# Fitting a nanobody to the OmpA-like domain of YiaD

How can one binder satisfy greasy side chains, charged groups and exposed backbone at once? This site on the OmpA-like domain of the probable lipoprotein YiaD from Escherichia coli offers all three, along a helix and a neighbouring strand. All structures and binding changes here are computed, not measured.

Target: GDNIILNMPNNVTFDSSSATLKPAGANTLTGVAMVLKEYPKTAVNVIGYTDSTGGHDLNMRLSQQRADSVASALITQGVDASRIRTQGLGPANPIASNSTAEGKAQNRRVEITLSPL

Starting nanobody: EVQLVESGGGVVQPGRSLRLSCAASGFTLSDHPMHWVRQAPGKGLEWIGNISSSGSTDYNPSLKSLVTISRDDSTNTLYLQMNSLRAEDTAIYYCAKLELIPPSPNVYDIKIYWGKGTLVTVSS

The predicted pose of the binder on its target:
């Protein structure tokens, strides 16, 4: 099956060294939960990322913690935990420059992908 | 033009019940899944539940025993019945309609039509 990428109005982003969900992220996740409720035959993959600063092991752990924070928020919104998979990929797949503060802030994120069951 | 207008909010005492309404125009309510969402002061949005086009309902597990979603197709109106209200149920309540817009293959924008909200204050 094909993966589906959701373009949220805003990415779920994080401050440096943080996996704490901000209020704007929680609002985004309510929209995601609504999608997941309307499309019940889908699995959801929650992939966390970091910017390029810091060590590899720290970034892998932090990105996983970010994905887990998003998954917990979806579960609180009523999404069945069995439909959610999390993965941290550290500084992989940057979407903006890691050479600027603004770009690093965009890279500190979680992406959500839907795939058929 | 899609429009959603919530009503029925107000100040109620703890333990009481309240029914909120959402009048829909610009589309046939029963053709689309519809959602109720709330936002408590200083908090993020919280999904309450939905009703599918076929009429099946699903609820946030934390609220399941307290809420019931229904609709009246003849008046194009969605309802939220809330029972045994508590102070923590103080919030702005919104009805919402979701639409996925495919700007390219396998990529979808989420568009949500929100009502203006109706404030429920649960206070002694």
């Amino acid at each position: 099956g094909d993966n589906i990428i959701l373009n949220m109005p805003n990415n779920v982003t994080f401050d440096s060294s943080s996996a704490t969900l901000k209020p704007a992220g929680a609002n985004t996740l309510t929209g995601v939960a609504m999608v997941l409720k309307e499309y019940p035959k889908t699995a959801v993959n929650v992939i966390g990322y970091t910017d390029s600063t810091g060590g590899h092991d720290l970034n892998m752990r932090l990105s996983q913690q970010r994905a887990d924070s998003v998954a917990s928020a979806l579960i609180t919104q009523g999404v069945d935990a069995s439909r959610i998979r999390t993965q941290g990929l550290g500084p992989a797949n940057p979407i903006a420059s890691n050479s600027t503060a603004e770009g690093k802030a965009q890279n500190r994120r979680v992406e959500i992908t839907l795939s058929p069951l | 033009e899609v429009q959603l207008v919530e009503s029925g909010g107000g100040v109620v005492q703890p333990g009481r019940s309240l029914r909120l309404s959402c009048a829909a125009s610009g589309f046939t309510l029963s053709d689309h899944p519809m959602h109720w969402v709330r936002q408590a002061p200083g908090k993020g949005l919280e999904w309450i539940g939905n009703i599918s086009s076929s009429g099946s309902t699903d609820y946030n597990p934390s609220l399941k025993s307290l809420v019931t979603i229904s609709r009246d197709d003849s008046t194009n109106t969605l309802y939220l019945q809330m029972n045994s209200l508590r102070a923590e149920d103080t919030a702005i309540y919104y009805c919402a309609k979701l639409e996925l817009i495919p700007p390219s293959p396998n990529v979808y924008d989420i568009k949500i039509y929100w009502g203006k909200g109706t404030l429920v204050t649960v206070s002694s």

Numbering runs sequentially along each chain, without an antibody scheme. Each mutant is made from and compared with the parent, the best design so far.

## The strand edge and the helix's charged end

What does Ser104Arg + Val107Thr do in the binder's CDR3?

Result: The pair is predicted to be neutral. Position 104 has no stable target partner before or after, and Thr107 only grazes target Ile5, against which valine rested. Hydrogen bonds to target Asn7 disappear without evident cost. The parent stays.

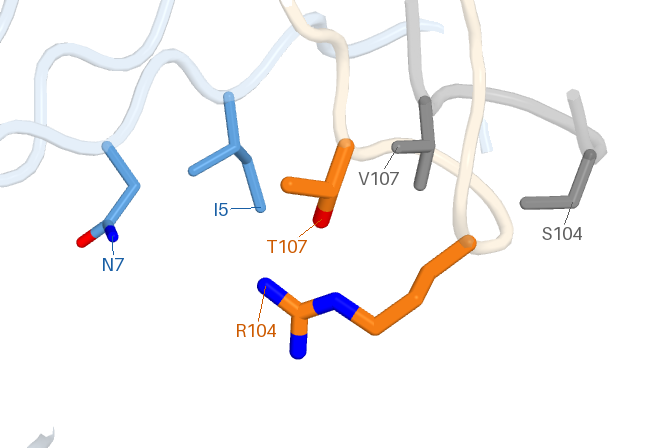
Val107Thr and Ser104Arg with target Ile5 and Asn7, showing old side chains in gray, new ones in orange and target residues in blue. In every panel, a dashed line is a polar contact in that particular model; a bond that most other predictions lack is treated as absent in the text.

How does Pro33Gly + Asp58Ser + Glu99Ser fare?

Result: The modelled interaction gets weaker. CDR1 position 33 largely loses contact with target Glu38, and CDR2 position 58 gives up its salt bridge to target Lys37. Either loss could matter; position 99 has no lasting contact in either form.

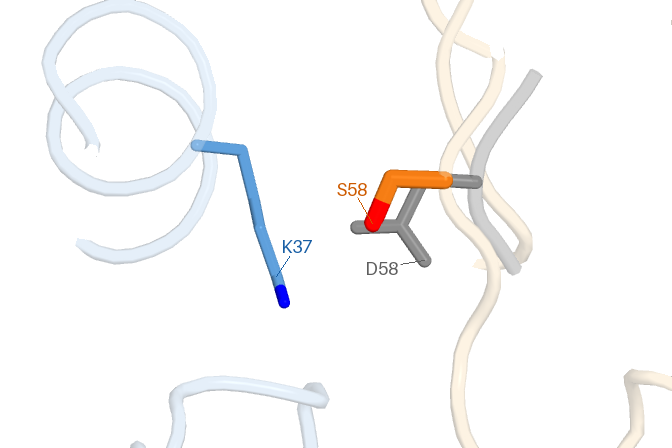
Asp58Ser with target Lys37.

## CDR3 between helix and strand

What follows from Leu100Phe + Pro103His + Ile110Thr?

Result: It is predicted to be severely damaging, leaving no reliable pose. In the parent, Leu100 meets target Val35 and Tyr39, Pro103 grazes target Asn7, and Ile110 lies against target Leu6, Met8 and Val35. Polar threonine may suit that greasy patch poorly.

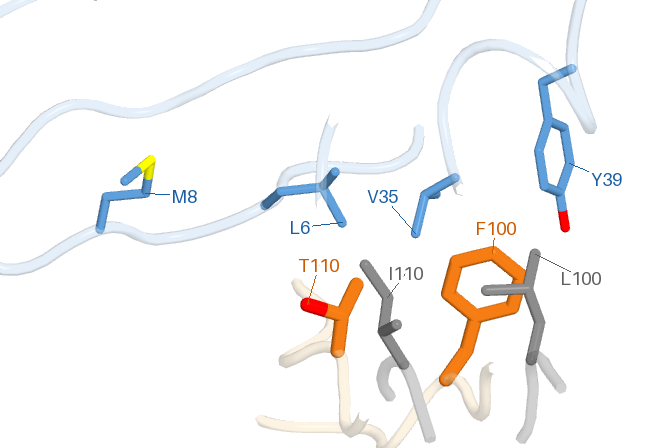
Ile110Thr and Leu100Phe with target Leu6, Met8, Val35 and Tyr39.

What about Leu98Tyr + Asp109Tyr + Ile110Phe?

Result: This mutant is predicted to be deleterious. Tyr98 gains a hydrogen bond to target Glu38 but leaves target Met34, while Tyr109 loses aspartate's bond to target Asn7. Phe110 trades target Met8 and Val35 for Gly31 and Val32. The rings may be too bulky together.

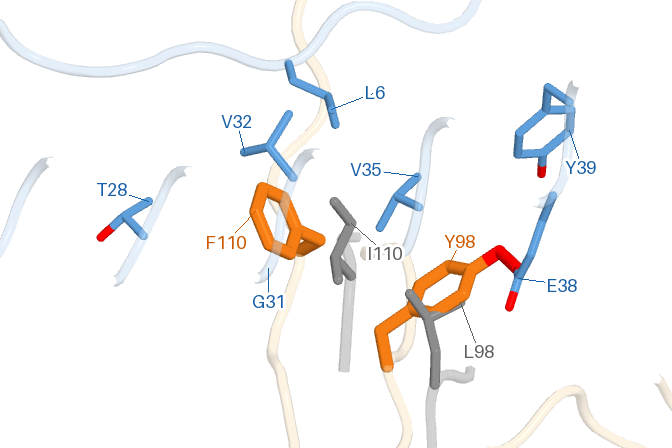
Ile110Phe and Leu98Tyr with target Leu6, Gly31, Val32, Val35 and Glu38.

## CDR1 and CDR3 across the site

What happens with His35Met + Leu98Met + Asp109Leu?

Result: The modelled interaction gets much weaker, and the binder's placement becomes uncertain. The parent's His35 and Leu98 both touch target Met34 and Glu38. Removing the groups that hydrogen-bond to the target, His35 to Glu38 and Asp109 to Asn7, plausibly contributes.

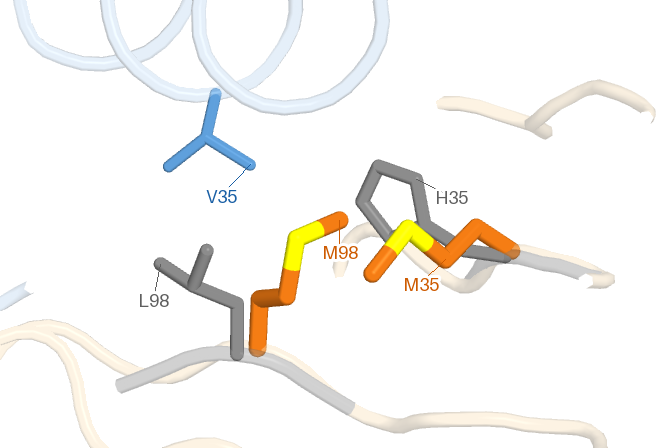
Leu98Met and His35Met with target Val35, the old binder overlaid on the new pose.

How does Pro33His + Asn106Gln + Asp109Tyr compare?

Result: It is predicted to be damaging. His33 still touches target Glu38, and Gln106 adds a hydrogen bond to the backbone of target Gly1. However, position 109 releases target Asn7, and binder Tyr108 loses its backbone bonds to target Ile5 and Asn7, suggesting frayed strand pairing.

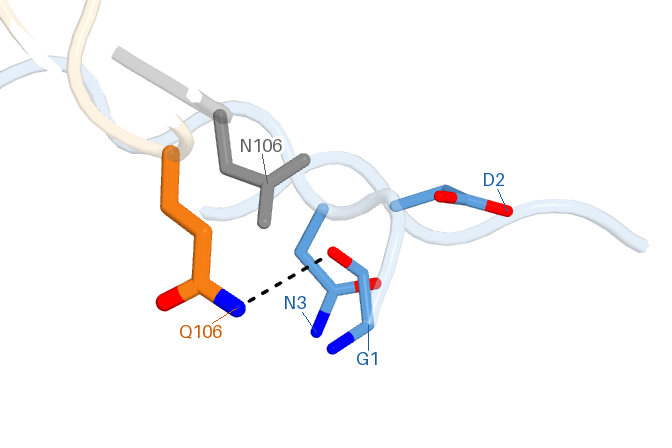
Asn106Gln with target Gly1, Asp2 and Asn3.

What is the effect of Leu98Val + Ser104Arg + Ile112Val?

Result: The combination is predicted to be beneficial and becomes the parent. Both valines keep contact with target Met34, although Val98 lets go of target Val35 and Glu38. Arg104 has no regular partner. Binder Ile110 now reaches target Gly31, so shorter side chains may let CDR3 settle against the helix.

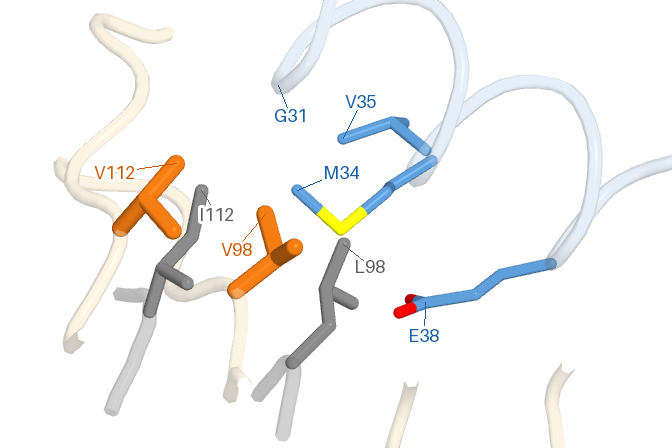
Leu98Val and Ile112Val with target Gly31, Met34, Val35 and Glu38.

Where does Asn106Gly + Val107Gln + Ile110Leu lead?

Result: These edits are predicted to be tolerated but are not kept. Gly106 retains the backbone bond to target Ile5, which needs no side chain, while Gln107 only brushes that residue. Leu110 loses target Leu6 and Val35 but holds Gly31 and Val32.

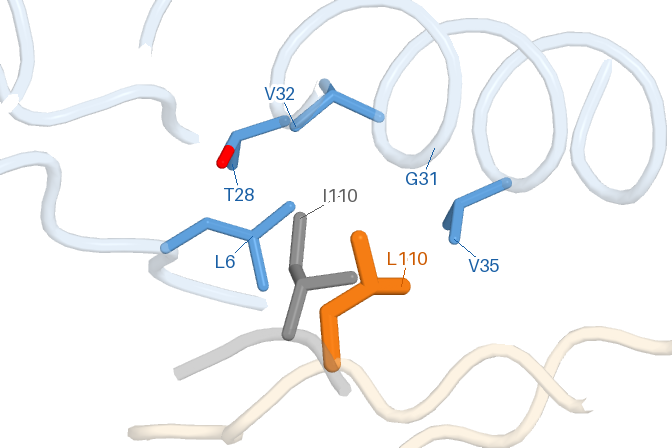
Ile110Leu with target Leu6, Gly31, Val32 and Val35.

What does Pro33Lys + His35Leu + Asn50Tyr do?

Result: It is predicted to be strongly deleterious, with no dependable pose. The parent's Pro33 and His35 meet target Glu38, and its Asn50 skims target Lys37. Lysine might seem suited to a nearby glutamate, but leucine cannot replace histidine's hydrogen bond, a possible cause of the loss.

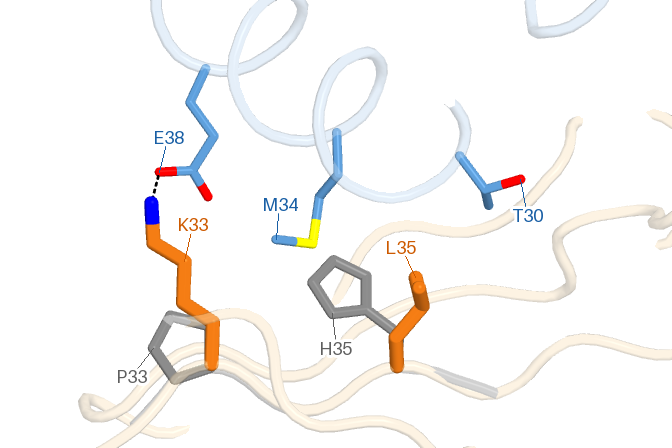
His35Leu and Pro33Lys with target Thr30, Met34 and Glu38, the old binder overlaid on the new pose.

How does Val98Leu + Val107Thr fare?

Result: The modelled interaction gets weaker. Leu98 regains target Val35 and Glu38, but binder His35 stops packing against Glu38 and binder Ala96 leaves target Met34. Thr107 still touches target Ile5 and was tolerated earlier, so crowding by leucine is the likelier explanation.

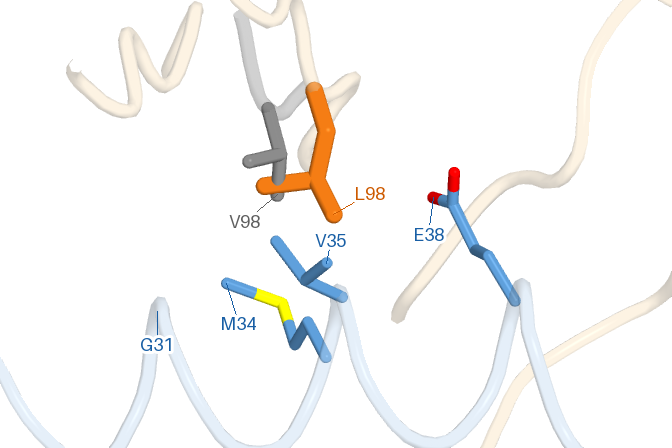
Val98Leu with target Gly31, Met34, Val35 and Glu38.

## The strand pairing and its surroundings

What comes of Val107Trp + Tyr108Val?

Result: The pair is predicted to be neutral, so the parent stays. Trp107 spans target Ile5 and Asn7. Val108 keeps target Ile4, adds Leu6 and preserves the backbone bond to Ile5, suggesting that this pairing accepts varied side chains.

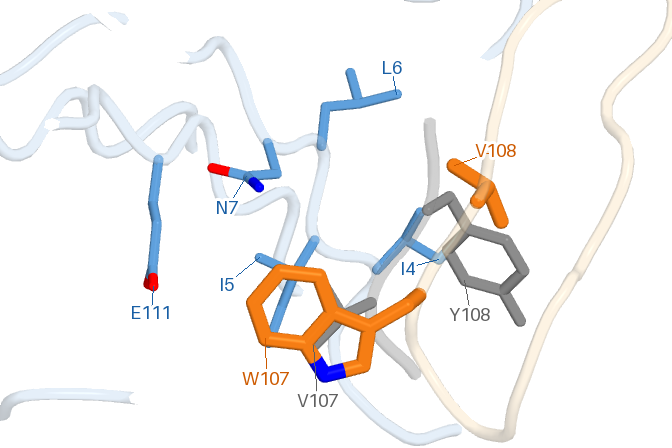
Tyr108Val and Val107Trp with target Ile4, Ile5, Leu6 and Asn7.

And Arg104Met + Val107Met?

Result: The modelled interaction is essentially unchanged, and neither edit is kept. Met104, like arginine, finds no lasting partner. Met107 extends beyond target Ile5 to Asn7 and Glu111, while binder Val112 loses target Met34.

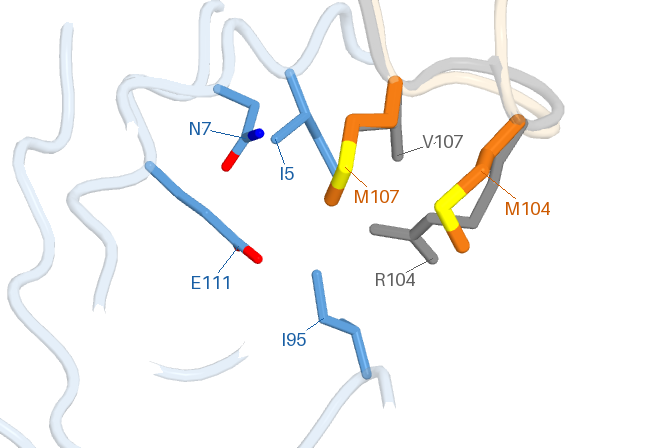
Val107Met and Arg104Met with target Ile5, Asn7, Ile95 and Glu111.

What happens with Ala96Leu + Val107Leu + Tyr108His?

Result: This mutant is predicted to be advantageous and becomes the parent. Leu96 offers target Met34 a larger nonpolar surface, and Leu107 reaches target Ile5, Asn7 and Glu111. His108 loses target Ile4, but its backbone and binder Asp109 now hydrogen-bond to target Asn7. Either helix packing or strand pairing could explain the gain.

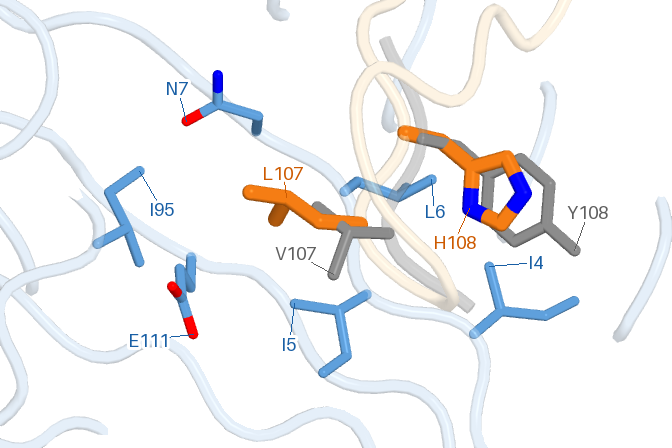
Tyr108His and Val107Leu with target Ile4, Ile5, Asn7 and Glu111.

What about Arg104Trp + Asp109Tyr + Ile110Trp?

Result: The modelled interaction gets far weaker, and no trustworthy pose emerges. In the parent, Arg104 now touches target Ile95, Asp109 bonds to target Asn7, and Ile110 fits against target Leu6, Gly31 and Val32. Tryptophan may overfill that last space.

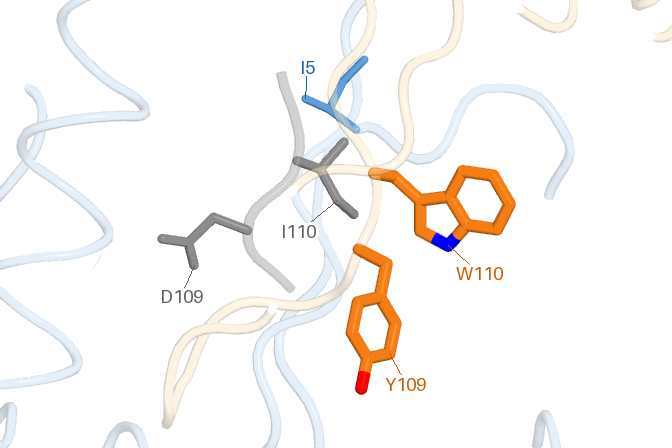
Ile110Trp and Asp109Tyr with target Ile5, the old binder overlaid on the new pose.

How does Leu107Thr + His108Tyr compare?

Result: It is predicted to be slightly beneficial and is carried forward. Thr107 keeps only target Ile5, while Tyr108 recovers target Ile4 and retains its backbone bonds. That packing, or threonine's preference for strands, may help.

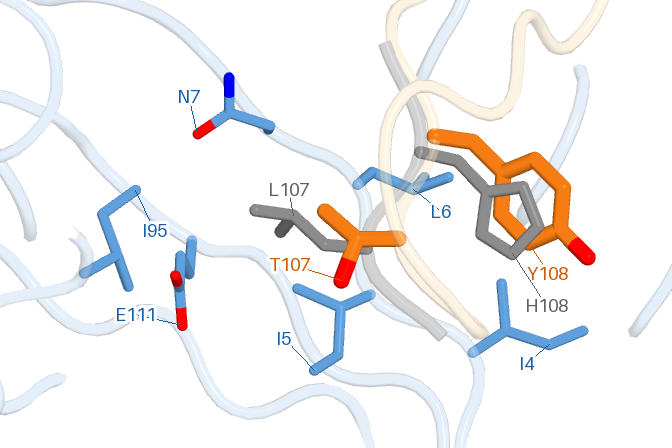
His108Tyr and Leu107Thr with target Ile4, Ile5, Asn7 and Glu111.

## The helix face

What does His35Trp + Val98Leu do?

Result: The pair is predicted to be highly damaging, leaving the pose uncertain. The parent's His35 bonds to target Glu38, and its Val98 sits against target Gly31, Met34 and Val35. Enlarging both probably crowds the helix.

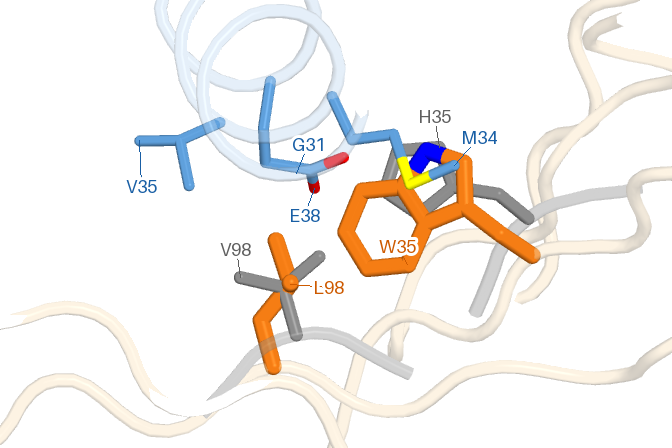
Val98Leu and His35Trp with target Gly31, Met34, Val35 and Glu38.

## The whole interface

The best design carries Ala96Leu + Leu98Val + Ser104Arg + Val107Thr + Ile112Val, and its modelled interaction is far stronger than the starting nanobody's.

Final sequence: EVQLVESGGGVVQPGRSLRLSCAASGFTLSDHPMHWVRQAPGKGLEWIGNISSSGSTDYNPSLKSLVTISRDDSTNTLYLQMNSLRAEDTAIYYCLKVELIPPRPNTYDIKVYWGKGTLVTVSS

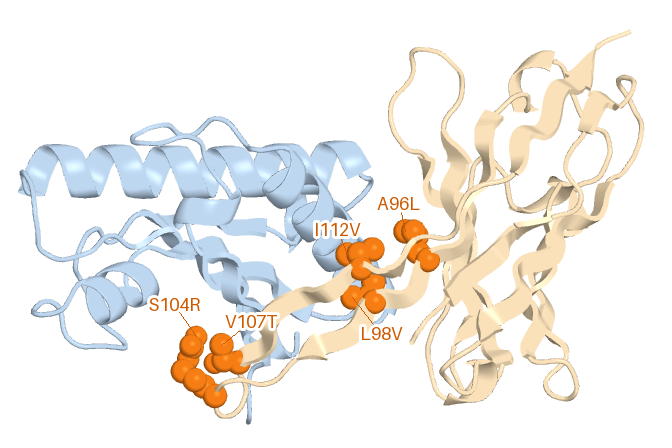
The final complex, with target pale blue, binder pale orange and side chains that differ from the start as orange spheres.

The predictions favor well-fitted nonpolar cover around target Met34, supplied by binder Leu96, Val98 and framework Val37 and Trp47. Leucine appears preferable to alanine at 96, and valine to leucine at 98, though neither edit is tested alone. They also favor binder His35 bonded to target Glu38, and a medium-sized aliphatic residue at 110 near target Leu6 and Gly31.

Along the strand, they favor backbone pairing of binder positions 106 and 108 with target Ile5 and Asn7, with Asp109 alongside. Positions 104 and 107 accept varied side chains.

Replacements of binder Pro33, His35 or Asp109, and polar or aromatic residues at 110, look best avoided. Every mutant carrying one is predicted to bind more weakly, although always in company with other edits.